Interviewer: The target is a Vibrio protein of the nuclear transport factor 2 family: MEIKRVMDLYSSLSSNNLDTLSEVYHEEINFIDPLHEIHGLESLELYFSGLYENVTSCQFEFLFTQQSDRSAFLTWVMHLKHPKLNRHRTIHVNGCTHLQFEGDKVIYHRDYFDAGQMLYRQLPVLGSVLRRIDARAVK

The starting nanobody, numbered sequentially along its chain, is: DVQLVESGGGVVQPGGSLRLSCVASGYTFSDLAFGWYRQAPGKEREKVAHIINSANTRYADSAKGRFTISRDESKNTVYLQMNSLRPEDTAAYYCRALYWDDNREYWGQGTLVTVSS

Structure prediction before any mutation:
Amino acid sequence: MEIKRVMDLYSSLSSNNLDTLSEVYHEEINFIDPLHEIHGLESLELYFSGLYENVTSCQFEFLFTQQSDRSAFLTWVMHLKHPKLNRHRTIHVNGCTHLQFEGDKVIYHRDYFDAGQMLYRQLPVLGSVLRRIDARAVK
Amino acid sequence: DVQLVESGGGVVQPGGSLRLSCVASGYTFSDLAFGWYRQAPGKEREKVAHIINSANTRYADSAKGRFTISRDESKNTVYLQMNSLRPEDTAAYYCRALYWDDNREYWGQGTLVTVSS
Repeated sequence: MEIKRVMDLYSSLSSNNLDTLSEVYHEEINFIDPLHEIHGLESLELYFSGLYENVTSCQFEFLFTQQSDRSAFLTWVMHLKHPKLNRHRTIHVNGCTHLQFEGDKVIYHRDYFDAGQMLYRQLPVLGSVLRRIDARAVK
Repeated sequence: DVQLVESGGGVVQPGGSLRLSCVASGYTFSDLAFGWYRQAPGKEREKVAHIINSANTRYADSAKGRFTISRDESKNTVYLQMNSLRPEDTAAYYCRALYWDDNREYWGQGTLVTVSS
């Protein structure tokens, strides 16, 4: 079942087993998140290598899933812990994912989540800038 | 810009071995994925192997079991160890670097491998 394979992949993914992406994703995958659009499986492997390089933990809590014909939709909470982000405290990111399949592989993957919640506030330099801006503004 | 310089090509008898090298510069080596490609006369260029990091490699069917791609972070160098060479492995071999963010591929000038008796 295609959607279960995707969820199982993200339960075990690390910088050391990126070759397992090829078991789930099509060679011509179009992978989109709020900040980047990645074309092709090799580029996706490299992108994930960077994302997972120093991650202490990254666990997905899948809330709602629905699969029809050649597409799927998932909602989730990502529980992320990274030594350089949020003073190593857990970051909770709510998101959803739209998938399309060709055969038994994902050929389209799009994540929707708040980039500020995940990235802008957590980046060493940019996060510092945003915190200063936030401090000057009424939230 | 990434710059790639290949070396190690040459003429070898069937059954022989060669080790290709690709020295990369102009970008942080650890942020790049690398591949080896080859093009025989009159044929389209084809992937031989690629490497993301030491734990993440992939090979074309024609290369499996005979070729090994590796990378040495301390030398900014990617290798292709080619064993049990056959006449059909004769081609120009190209190193390719990839960075996901700029969607551009960077290519070396190639090194010629000739396998003949």

Where does it sit?

Designer: Mainly against target helices bearing L18, D19, E42, E45 and L46, and the neighbouring strand, H36 to H39. All structures and outcomes here are computed, not measured.

Interviewer: Take the nanobody's CDR2. Does R58→H reduce binding?

Designer: No, predicted binding holds. Salt bridges to the target's E27 and E45 give way to a hydrogen bond with E45, which may compensate. The starting design remains the current lead.

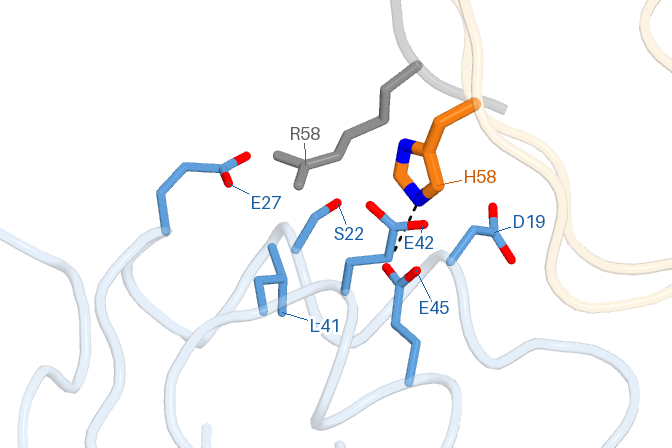
R58→H, with the old side chain gray, the new one orange, and target residues including E27 and E45 blue. Throughout, dashed lines are the polar contacts of just the one model drawn; the description keeps to bonds found in a majority of the models.

Interviewer: Is I52→L, also in CDR2, harmful or helpful?

Designer: Very harmful, in the prediction. Isoleucine rests against the target's E45 and L46, whereas with leucine the nanobody cannot be placed reliably. The branching pattern may matter.

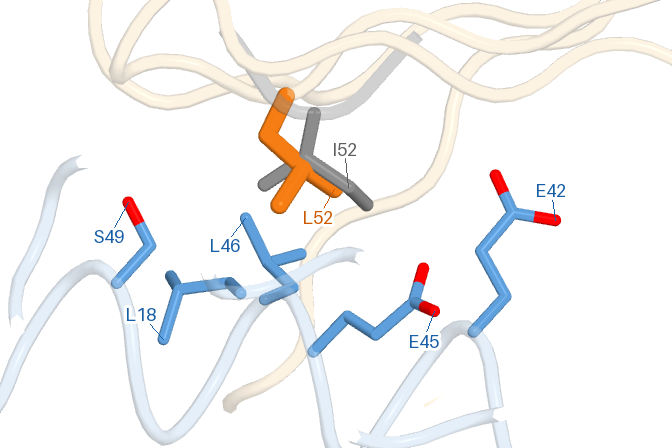
I52→L beside target E45 and L46.

Interviewer: Does Y99→N in CDR3 lose or gain affinity?

Designer: It loses predicted affinity. Tyrosine only grazes the target's L46, yet asparagine leaves the binding arrangement uncertain. Perhaps the ring supports the loop.

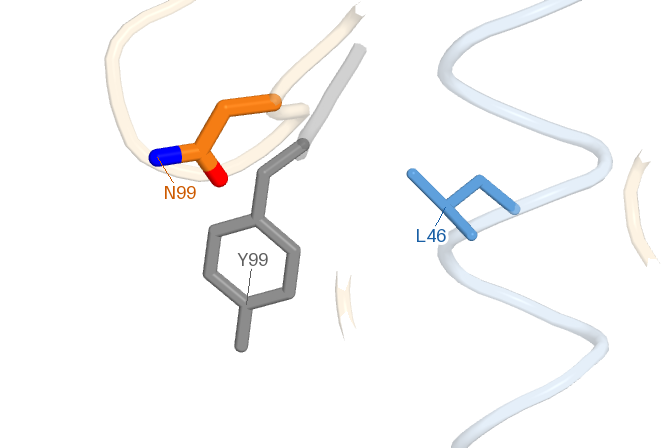
Y99→N near target L46.

Interviewer: Up, down or flat for D101→E with N103→T in CDR3?

Designer: Predicted binding goes down. Neither acid at 101 engages the target steadily, and threonine loses asparagine's faint touch on target H39. That explains little, and neither swap can be singled out.

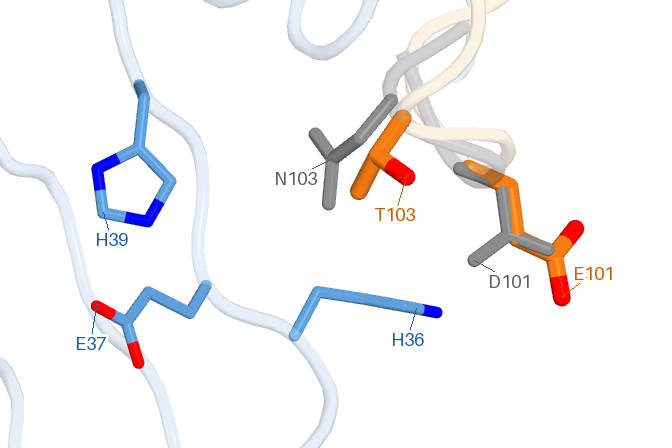
D101→E and N103→T near target H36, E37 and H39.

Interviewer: True or false: I52→F changes binding very little.

Designer: False; predicted binding deteriorates sharply. No dependable complex emerges to replace isoleucine's packing on target E45 and L46. Since leucine also fares badly, shape seems to matter beyond hydrophobicity.

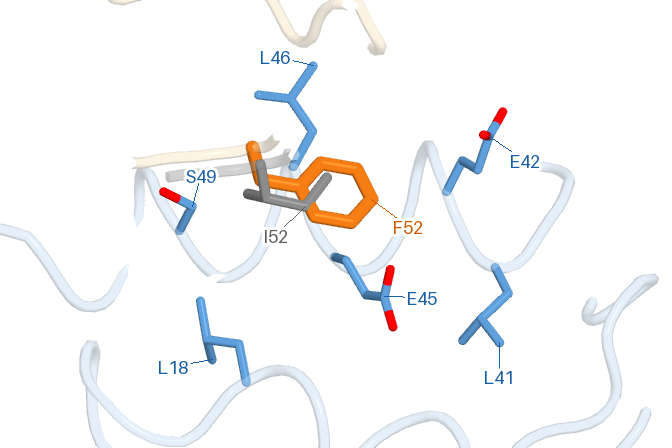
I52→F beside target E45 and L46.

Interviewer: Do L98→F and Y99→W in CDR3 reduce binding?

Designer: Yes, greatly, as modelled. Leucine lies against target E42 and tyrosine skims L46, but the bulkier pair yields no trustworthy placement. Crowding by either is plausible.

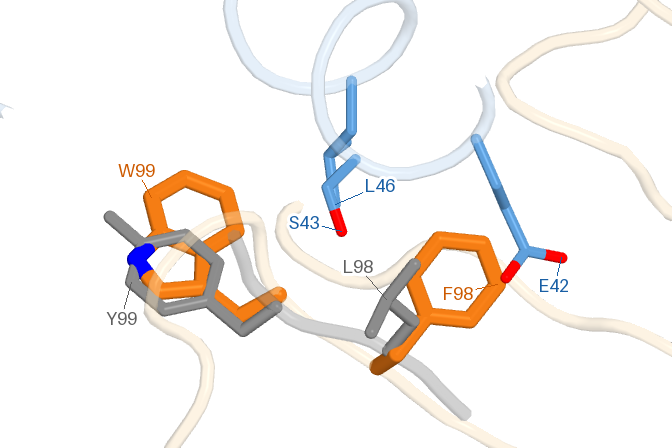
L98→F and Y99→W near target E42, S43 and L46.

Interviewer: Is T57→A in CDR2 harmful or helpful?

Designer: Helpful, by prediction, so it enters the current lead. Neither residue holds a steady target contact, but neighbouring R58 now packs against target S22, suggesting an indirect effect on the loop.

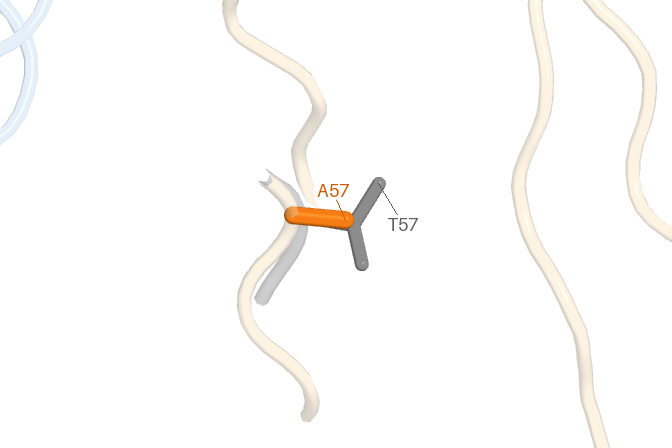
T57→A, with no target residue close enough to draw.

Interviewer: Does pairing A33→G with F34→Y in CDR1 lose or gain affinity?

Designer: It gains predicted affinity, and both swaps are kept. Alanine packs against target E42 and L46, while glycine merely brushes L46. Either ring at 34 hardly reaches E42. The nanobody's L98 now meets L46, and N103 stops packing on H39. Glycine may make room, but the credit belongs to the pair.

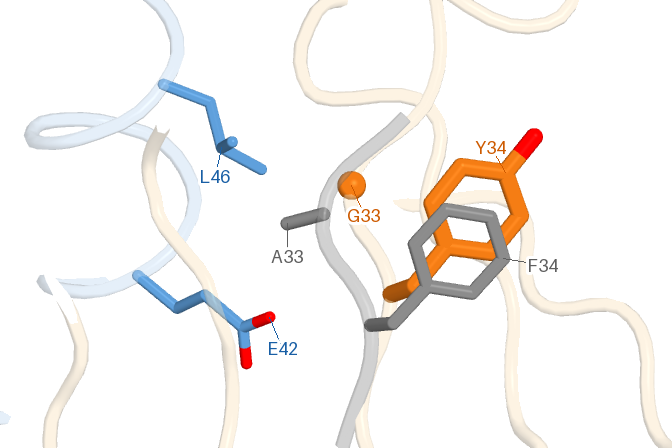
A33→G and F34→Y near target E42 and L46.

Interviewer: Up, down or flat for N103→T alone?

Designer: Far down, in the prediction. In the current lead, N103 hydrogen-bonds to the target's H39 backbone and to S43. Shorter, branched threonine makes no lasting contact, and the nanobody's R58, L98 and W100 lose packing on S22, L46 and S43 respectively. The amide probably anchors CDR3.

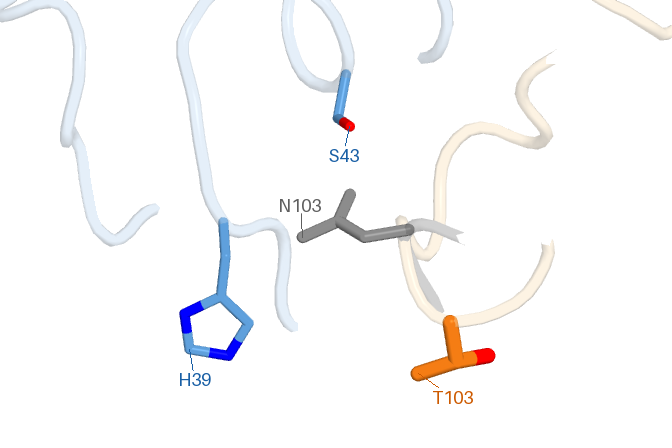
N103→T beside target H39 and S43.

Interviewer: True or false: G33→A with L98→Y changes binding very little.

Designer: False; modelled binding deteriorates. Alanine packs against target L46, and tyrosine keeps leucine's contacts while hydrogen-bonding to the E42 backbone. The nanobody's Y37 and D102 also gain hydrogen bonds, but N103 loses those to H39 and S43, and N53 lets go of S15. The added bulk may shift the loops.

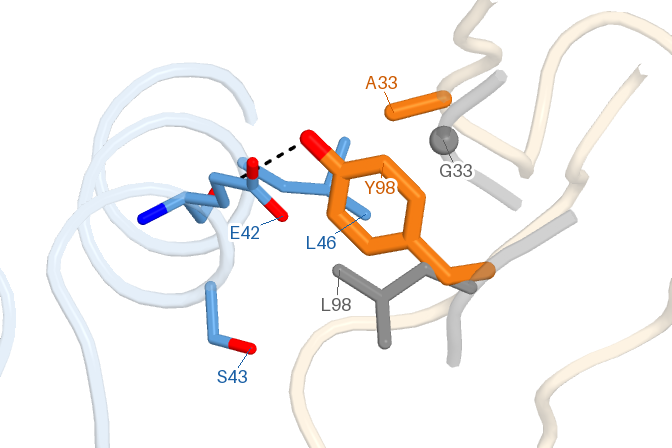
G33→A and L98→Y near target E42, S43 and L46.

Interviewer: Do N56→E and R58→N in CDR2 reduce binding?

Designer: Yes, the predicted drop is large, with no reliable placement. N56 hydrogen-bonds to the target backbone at S15 and L18, and R58 pairs with E27 and E45. Adding an acid while removing a positive charge probably suits this acidic surface poorly.

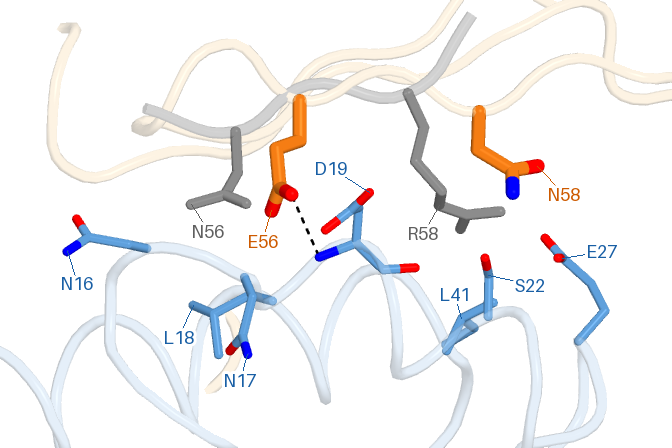
N56→E and R58→N near target L18, D19 and E27.

Interviewer: Are G33→L and N103→D together harmful or helpful?

Designer: Strongly harmful, as computed. Leucine packs against target E42 and L46, but aspartate, whose side chain cannot donate hydrogen bonds, loses H39 and S43. The nanobody's N53 also releases S15 and S49. New hydrogen bonds from its Y37 and H50 to E42 apparently cannot compensate.

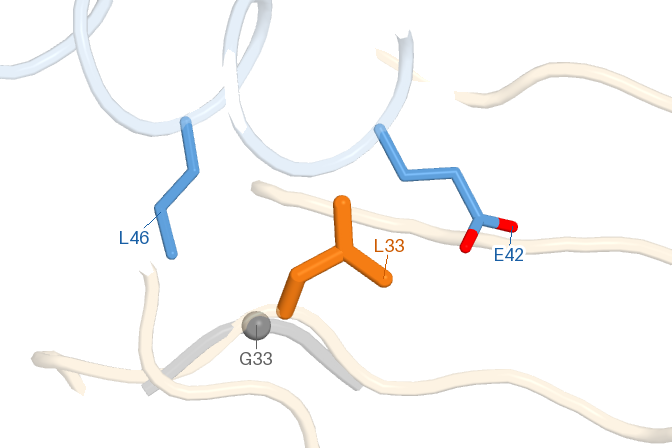
G33→L beside target E42 and L46.

Interviewer: Does A57→T with N103→S lose or gain affinity?

Designer: It loses a lot of predicted affinity, although serine preserves the hydrogen bonds to target H39 and S43. Threonine gives up alanine's light touch on D19, and the nanobody's N53, R58 and L98 lose S49, S22 and L46 respectively. Undoing the earlier swap at 57 may contribute, so serine's share is unclear.

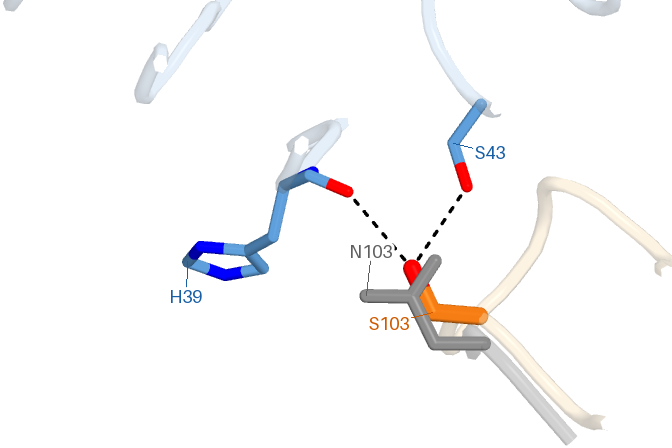
N103→S beside target H39 and S43.

Interviewer: Up, down or flat for D101→T in CDR3?

Designer: Predicted binding goes up, and this step gives a new current lead. Both residues just skim target E37, and the nanobody's L98 even loses its packing on L46. Contacts don't explain the gain, though removing a negative charge near E37 may ease repulsion.

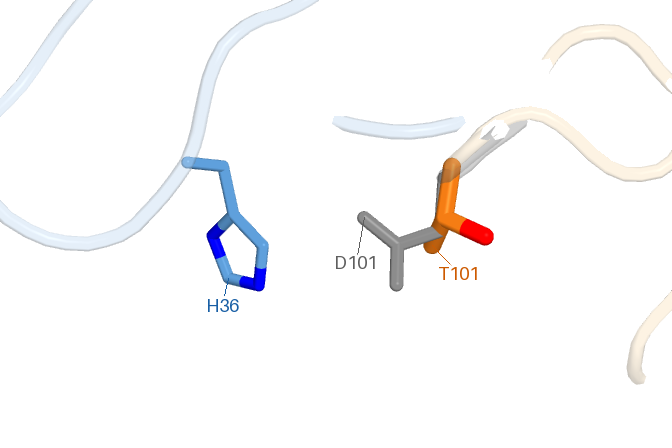
D101→T near target H36.

Interviewer: True or false: N53→Y with N56→G in CDR2 changes binding very little.

Designer: False; predicted binding deteriorates greatly. N53 hydrogen-bonds to the target's S15 backbone and S49, and N56 to the S15 and N16 backbone. Neither replacement keeps a steady contact, and the nanobody's I52 comes off L18. Losing this polar network is the likely cause.

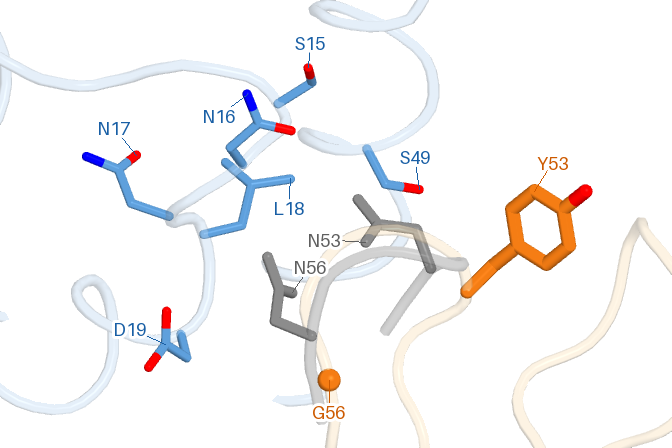
N53→Y and N56→G near target S15, N16 and S49.

Interviewer: Which design comes out best?

Designer: The one carrying A33→G, F34→Y, T57→A and D101→T, with a confidently modelled interface and far better predicted binding than the start: DVQLVESGGGVVQPGGSLRLSCVASGYTFSDLGYGWYRQAPGKEREKVAHIINSANARYADSAKGRFTISRDESKNTVYLQMNSLRPEDTAAYYCRALYWTDNREYWGQGTLVTVSS

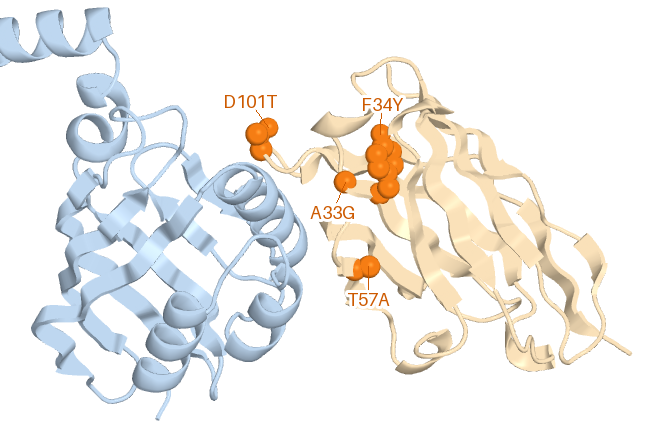
The final complex, with the target pale blue, the nanobody pale orange, and side chains that differ from the start as orange spheres.

Interviewer: So what does this target want from a binder?

Designer: The predictions favor positive and polar partners for its acids: the nanobody's K47 and R96 at E42, H50 at E45, and R58 at E27 and E45, though histidine is tolerated at 58. They favor isoleucine at 52 against target L18, D19 and E45, and asparagines at 53, 56 and 103 for hydrogen bonds, often to backbone. W100, never swapped, covers target H36, I38, L46 and Y47.

At the edges, they favor alanine at 57, neutral threonine at 101, and G33 paired with Y34. Avoid leucine or phenylalanine at 52, asparagine at 99 and threonine at 103. Extra bulk at 33 or 98 and acids at 56 or 103 also look unfavorable, though those appear only in combined swaps.